Engineer: The target is a bacterial acyl carrier protein: MHEKSEKSVNSPENIEQRVTDIIVKQLSVNPEQVTATAGFQTDLKADSLDLVEIIMAFEDEFGIASIPEDKAASMKTVGDAIEFIKANATK

The starting design is a 94-residue minibinder: SEELRRRVRQFVKDNRELIQGTINKGTGFLLAAIARDGSVSEGDLAEMRRRALVDIDEIAKNVESPELRRAIKDKMAYAISRAVALDVLSALNQ

Structure prediction before any mutation:
């Protein structure tokens, strides 16, 4: 049994990688742009519909039933999203 | 179901401009309420959501599957509310 393999699947780095992959796919940005401090709108140039699509993709990927409106509004950066997902992901 | 969720995402992609128009109308409605009343009431939120769902019904009128239409409406009610909230909060920070 490889502890590293299991840690990689269920680790914070696995969540961060999955978040990055979603953002890269949805916004067509370079993975290097997707840093914890990168703002979805200010740095990654997401518009309102982009944010809707990203939120829906996060809910699907991480098994989150519904992200509250006030919490979604406070998720301005990729790091904000990662913190929320780490606390709420069911898969 | 995963297939149903996948089809909802495809619907959003295929109708991006129309859905963005719905979001923009909701934002304008709530900003007008703030300008008039100083705040957004529960009634304002309910009316914004009702108008948004009327738009979604029109956009989805040719979706034959009742299950898919329901899934679209449910998901879009949440997604549009979030997008409108983000836009209103951004406008108030100006």
């Amino acid at each position: 049994m490889h502890e590293k393999s299991e840690k990689s699947v269920n680790s914070p780095e696995n969540i961060e990688q999955r978040v990055t992959d979603i953002i890269v796919k949805q916004l067509s940005v370079n993975p290097e742009q997707v840093t914890a401090t990168a703002g979805f709108q200010t740095d990654l140039k997401a518009d309102s519909l982009d944010l809707v699509e990203i939120i829906m993709a996060f809910e699907d990927e991480f098994g989150i039933a519904s992200i509250p409106e006030d919490k979604a509004a406070s998720m301005k950066t990729v790091g904000d999203a990662i913190e929320f997902i780490k606390a709420n992901a069911t898969k | 179901s995963e297939e149903l969720r996948r089809r909802v995402r495809q619907f959003v992609k295929d109708n991006r401009e129309l859905i963005q128009g719905t979001i923009n109308k909701g934002t304008g409605f709530l900003l007008a309420a703030i300008a008039r009343d100083g705040s957004v009431s529960e009634g304002d939120l309910a009316e914004m959501r009702r108008r948004a769902l009327v738009d979604i019904d029109e956009i989805a009128k040719n979706v034959e599957s009742p299950e898919l239409r329901r899934a679209i409406k449910d998901k879009m009610a949440y997604a549009i509310s979030r997008a409108v909230a983000l836009d209103v909060l951004s406008a108030l920070n100006q």

Where do they meet?

Analyst: All structures and binding changes here come from computation, not experiment. The binder's first and third helices lie against a mostly helical site, where hydrophobic target residues such as L49 and M56 sit among acidic ones such as D47, D50, E53 and E59. Each step is compared with the reference, the best design so far, which is initially the starting sequence.

Engineer: What does R to L at position 16 of the binder do?

Analyst: R16, on helix 1, forms salt bridges with the target's D47 and D50 and rests against L49. The mutant is predicted to bind worse. Its placement is uncertain, but leucine cannot hydrogen bond to either carboxylate, which may explain the loss.

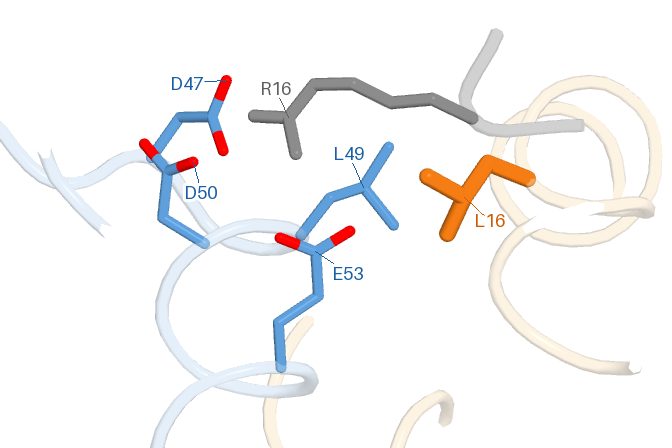
R to L at position 16, with the old side chain gray, the new one orange, and target D47, L49, D50 and E53 blue. Dashes in these pictures mark polar contacts in a single prediction; some don't hold up in repeat predictions, and the text doesn't count them.

Engineer: And D to F at position 87?

Analyst: D87, on helix 3, hydrogen bonds to the target's S48. Computed binding goes down. No reliable bound structure emerges, though a phenyl ring would give up that bond and add bulk.

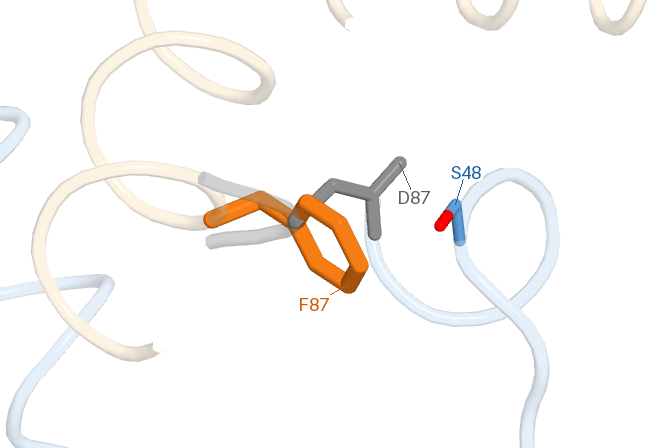
D to F at position 87 near target S48, with the variant overlaid on the earlier pose.

Engineer: What about R to A at position 16?

Analyst: This again replaces the arginine touching target D47, D50 and L49, and it is expected to hurt. The new contacts cannot be read with confidence. Presumably a methyl group offers the acidic patch too little.

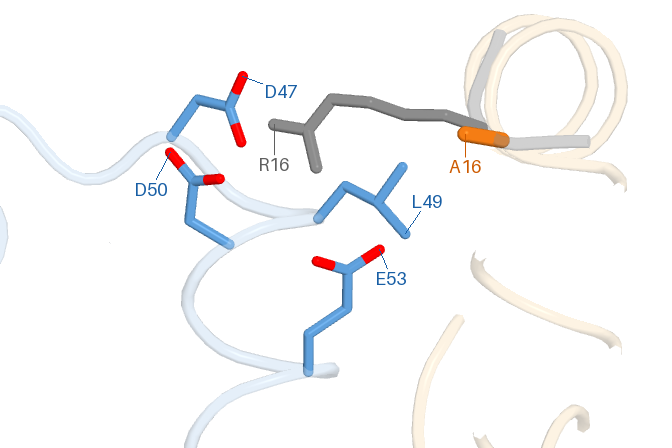
R to A at position 16, beside target D47, L49, D50 and E53.

Engineer: How does N to E at position 93 fare?

Analyst: N93 lies near the end of helix 3 and has no lasting contact with the target. Predicted affinity is about the same. Glutamate makes no such contact either, so the position seems peripheral, and the reference keeps asparagine.

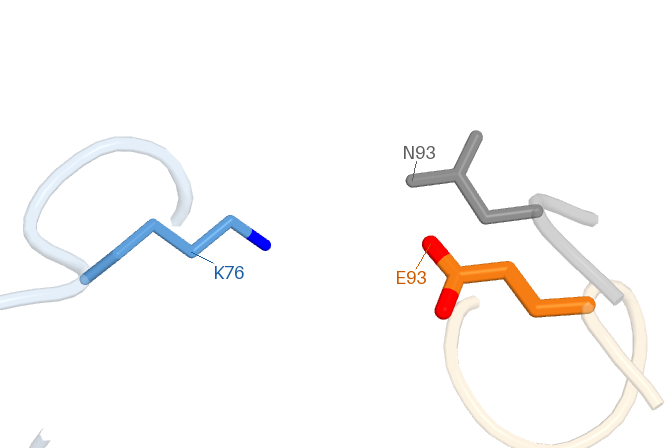
N to E at position 93, shown with target K76.

Engineer: Next is I to L at position 23.

Analyst: I23, on helix 1, leans on the target's L49. Computed binding hardly moves, so the mutation is not kept. Leucine touches the same residue, suggesting that either aliphatic shape serves. Elsewhere, binder E2 gains a salt bridge to target K91 and binder R9 meets target M56 and A57, without evident benefit.

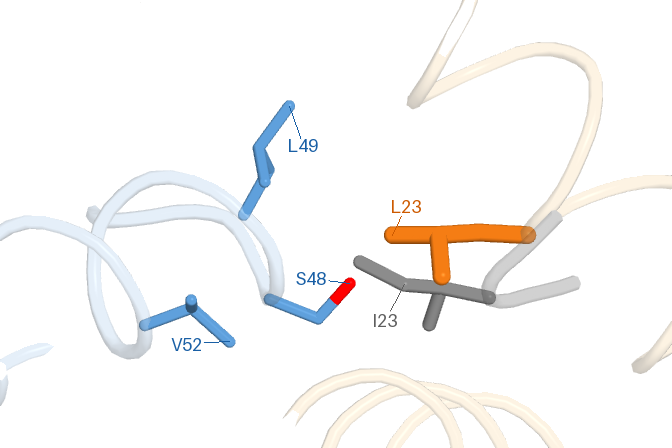
I to L at position 23, near target S48, L49 and V52.

Engineer: What happens with A to H at position 83?

Analyst: A83, on helix 3, sits against the target's S48. Predicted affinity decreases. Histidine keeps that contact and hydrogen bonds to the serine's backbone, but the binder shifts, and its R82 loses a salt bridge to target E59 and a hydrogen bond to the I67 backbone. Making room for the ring probably costs more than the new bond returns.

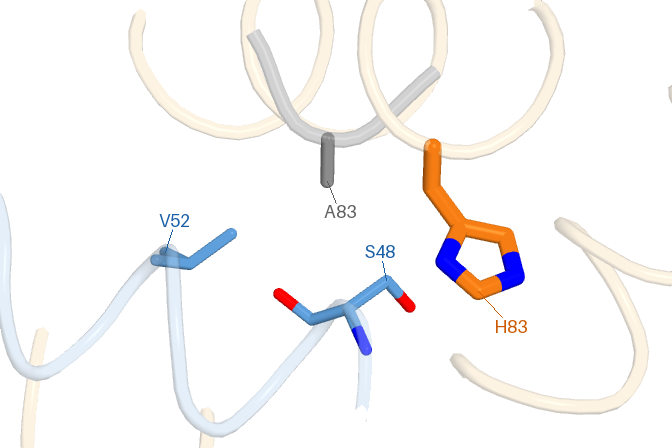
A to H at position 83, beside target S48 and V52.

Engineer: And I to P at position 23?

Analyst: The isoleucine is the one contacting target L49. This variant is predicted to bind far worse, and its position on the target is unresolved. Proline lacks a backbone amide hydrogen and tends to kink helices, so it may distort helix 1 where leucine does not.

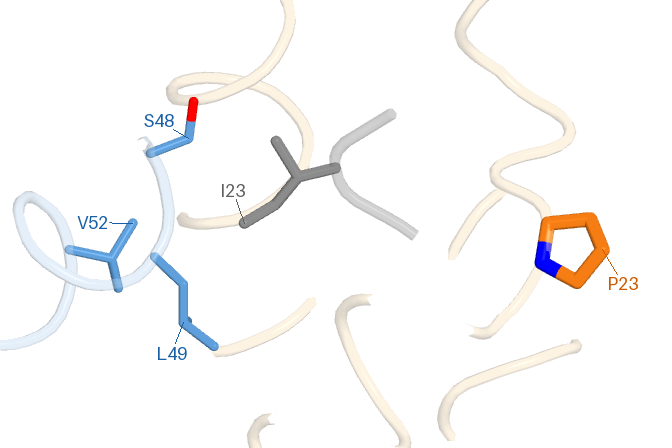
I to P at position 23 near target S48, L49 and V52, with the variant overlaid on the earlier pose.

Engineer: How about R to M at position 16?

Analyst: A long, flexible side chain replaces the arginine that reaches target D47, D50 and L49. Computed binding goes down, with no dependable picture of the complex. Like leucine and alanine, methionine has no side-chain hydrogen bond donor, which suggests this patch needs a polar partner.

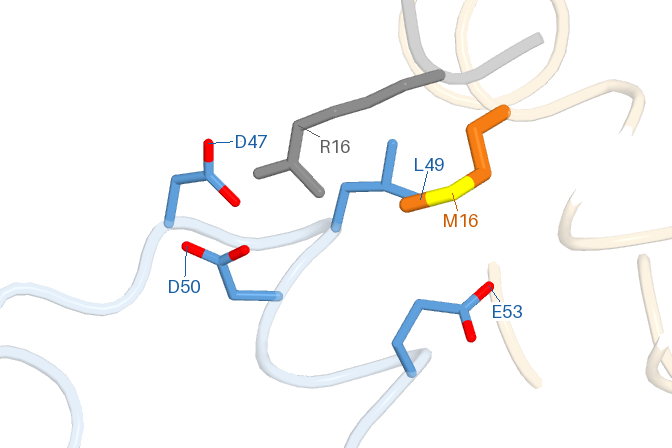
R to M at position 16, beside target D47, L49, D50 and E53.

Engineer: What comes of I to Y at position 19?

Analyst: I19, on helix 1, lies against the target's L49. Predicted affinity increases greatly, and this variant becomes the reference. Tyrosine only grazes that leucine, but helix 3 gains contacts: binder A83 with target V52, binder A85 with target E69, and binder L89 with target D70. The ring may help indirectly by changing how the helices settle, since its own contacts do not explain the gain.

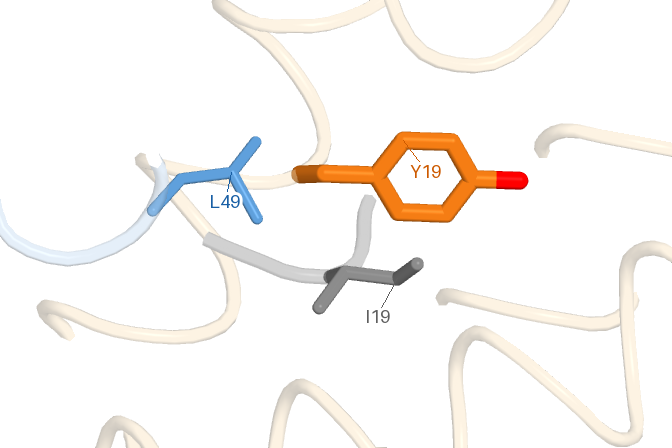
I to Y at position 19, next to target L49.

Engineer: With Y19 in place, what does M to Y at position 76 do?

Analyst: M76, on helix 3, just brushes the target's L49. The mutation is expected to hurt badly. Tyrosine presses against target L49 and E53 and hydrogen bonds to the latter. However, binder Q20 loses its hydrogen bond to the target's L49 backbone, and binder L86 loses target L51. The larger side chain seems to gain local contacts at the expense of more useful ones.

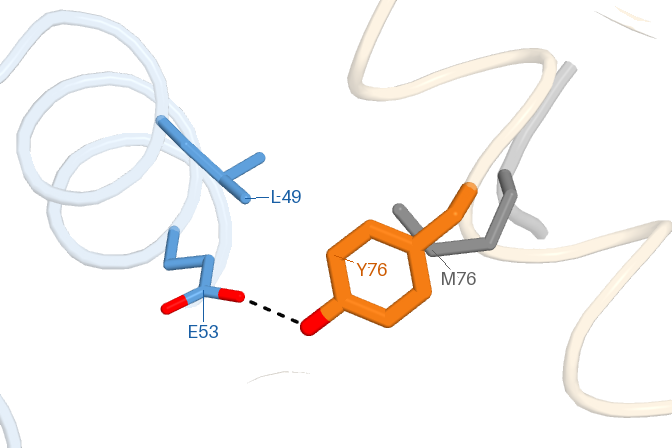
M to Y at position 76, near target L49 and E53.

Engineer: And Y to Q at position 78?

Analyst: Y78, also on helix 3, rests on the target's M56. Computed binding goes down sharply. Glutamine hydrogen bonds to target S66 instead, while binder Q20 loses its backbone bond and binder A83 and L89 part from target V52 and E69, respectively. A polar bond is apparently a poor substitute for hydrophobic cover over the methionine.

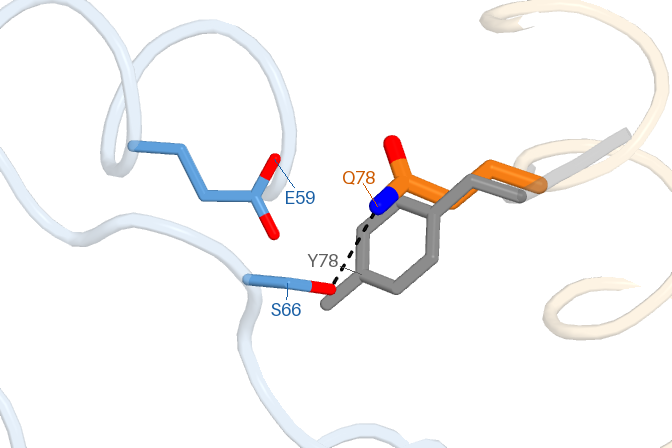
Y to Q at position 78 near target E59 and S66, with the old binder overlaid on the new pose.

Engineer: The next step is L to I at position 89.

Analyst: L89, late in helix 3, touches the target's E69 and D70. The variant is predicted to bind better, so I89 joins Y19 in the reference. Isoleucine has the same partners. Its branching may fit more snugly, but the contacts alone do not show why.

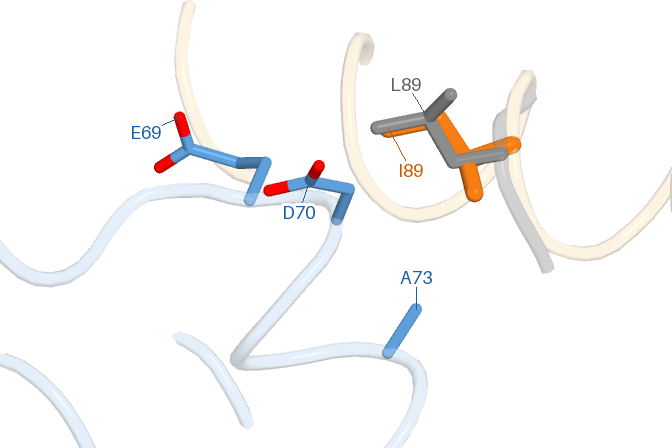
L to I at position 89, beside target E69, D70 and A73.

Engineer: What about R to W at position 82?

Analyst: R82, on helix 3, forms salt bridges with target E59 and E69, hydrogen bonds to the I67 backbone, and lies along V52 and E69. Predicted affinity decreases steeply. Tryptophan reaches the target's L51, I54, I55, A72 and M75 and bonds to the A72 backbone. The binder shifts, taking its Y78 and A79 off target M56. The new hydrophobic contacts probably cannot repay the loss of arginine's polar network.

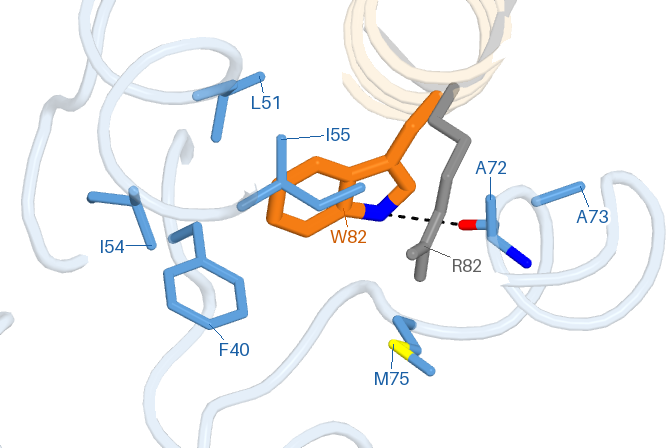
R to W at position 82 near target L51, I54, I55, A72 and M75, with the old binder overlaid on the new pose.

Engineer: How does I to R at position 89 fare?

Analyst: I89 sits against the target's acidic E69 and D70. The mutant is predicted to bind much worse. Arginine touches both without forming a salt bridge, and binder A79 loses target M56. Nearby opposite charges do not guarantee a pair, and a compact aliphatic group seems to fit this spot better.

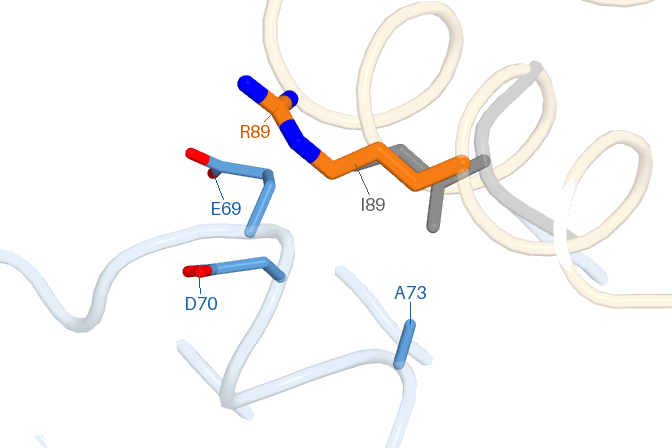
I to R at position 89, beside target E69, D70 and A73.

Engineer: And L to W at position 86?

Analyst: L86, on helix 3, nestles among the target's L51, A72 and A73. Computed binding goes down a long way. Tryptophan keeps those partners and adds target I55, but binder A79 comes off target M56 and binder R82 off target V52. Despite some added contacts elsewhere, the indole may be too large for the helix to seat well.

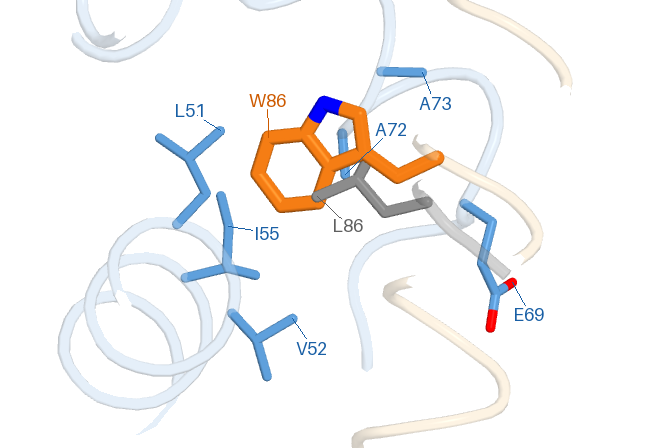
L to W at position 86, among target L51, I55, A72 and A73.

Engineer: What does R to M at position 82 do?

Analyst: This replaces the arginine linked to target E59, E69 and the I67 backbone, and it is expected to hurt severely. Methionine meets target V52, I55 and A72 as the binder moves. Binder R9 and R16 gain salt bridges to target D60 and E53, respectively, but apparently do not compensate. As with tryptophan, the missing polar network is the likely cause.

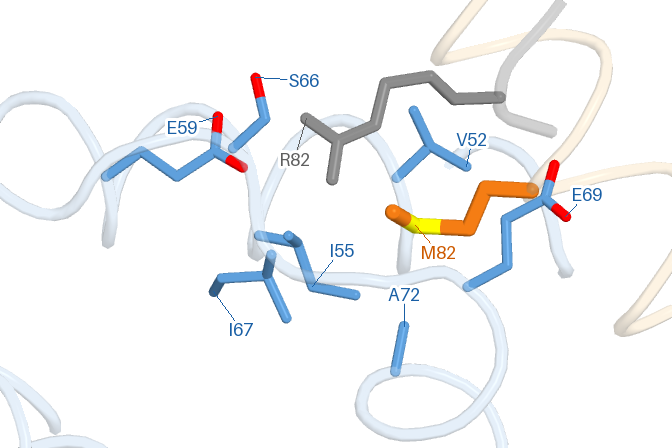
R to M at position 82, near target V52, I55, E59, I67, E69 and A72.

Engineer: Next is A to L at position 79.

Analyst: A79, on helix 3, contacts the target's M56. Predicted affinity decreases. Leucine keeps that contact and adds target L49, V52 and E53, so the contacts give no clear explanation. Crowding at a close approach between the proteins is one possibility.

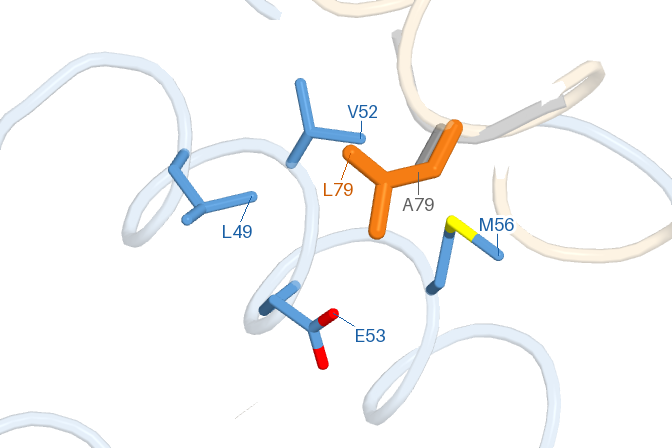
A to L at position 79, among target L49, V52, E53 and M56.

Engineer: And R to H at position 16?

Analyst: R16 still pairs with target D47 and D50 and touches L49. The mutation is expected to help, and H16 enters the reference. Histidine hydrogen bonds to target D47 and lies against both it and L49. Binder Q20 gains contact with target S48, while binder R82 loses target V52. Taken with leucine, alanine and methionine, this suggests that a polar bond to the aspartate matters more than a full positive charge.

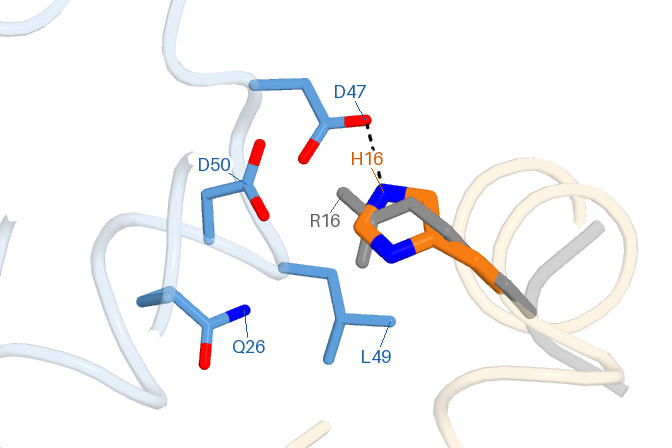
R to H at position 16, beside target Q26, D47, L49 and D50.

Engineer: What about Y to L at position 78?

Analyst: Y78 covers the target's M56. Computed binding is essentially unchanged, and the reference keeps tyrosine. Leucine still touches that methionine, although binder A79 no longer does. Set beside glutamine, this suggests that hydrophobic contact counts here and the aromatic ring is optional.

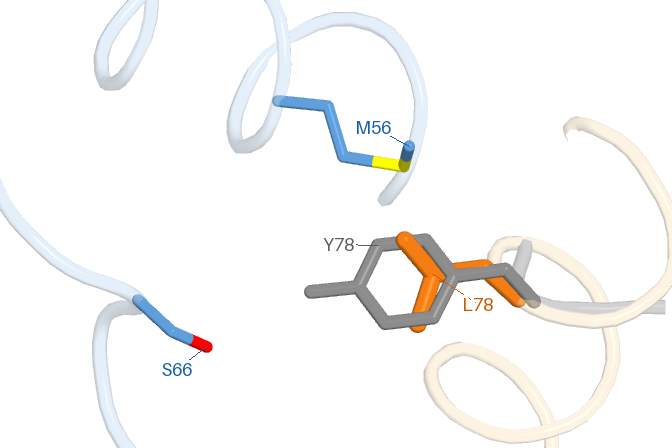
Y to L at position 78, near target M56 and S66.

Engineer: Which design ranks highest overall?

Analyst: The one combining I to Y at position 19, L to I at position 89 and R to H at position 16. It is predicted to bind far better than the start, with a confidently modelled interface. Its sequence is: SEELRRRVRQFVKDNHELYQGTINKGTGFLLAAIARDGSVSEGDLAEMRRRALVDIDEIAKNVESPELRRAIKDKMAYAISRAVALDVISALNQ

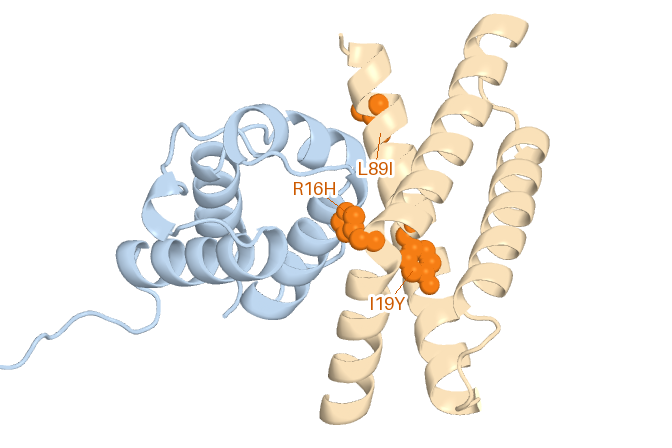
The whole final complex, with the target pale blue, the binder pale orange, and side chains that differ from the start as orange spheres.

Engineer: So what does this target want from a binder?

Analyst: The predictions favor well-placed polar anchors around closely fitting hydrophobic contacts. On binder helix 1, that means a hydrogen bond donor at position 16 for target D47, with histidine the best tried. They also favor tyrosine at 19 and isoleucine or leucine at 23, while binder Q20 bonds to the backbone of target S48 and L49.

On helix 3, they favor arginine at 82 for target E59, E69, S66 and the I67 backbone, and aspartate at 87 for target S48. The hydrophobic side chains are tyrosine or leucine at 78 over target M56, leucine at 86 against target L51, A72 and A73, and isoleucine at 89 along target E69 and D70. Positions 79 and 83 appear best left small.

They argue against nonpolar replacements at binder positions 16, 82 and 87, proline at 23, glutamine at 78, arginine at 89, and large aromatics at 76 or 86. A side chain that touches more of this target often lowers predicted affinity, so each gain needs weighing against what the rest of the interface loses.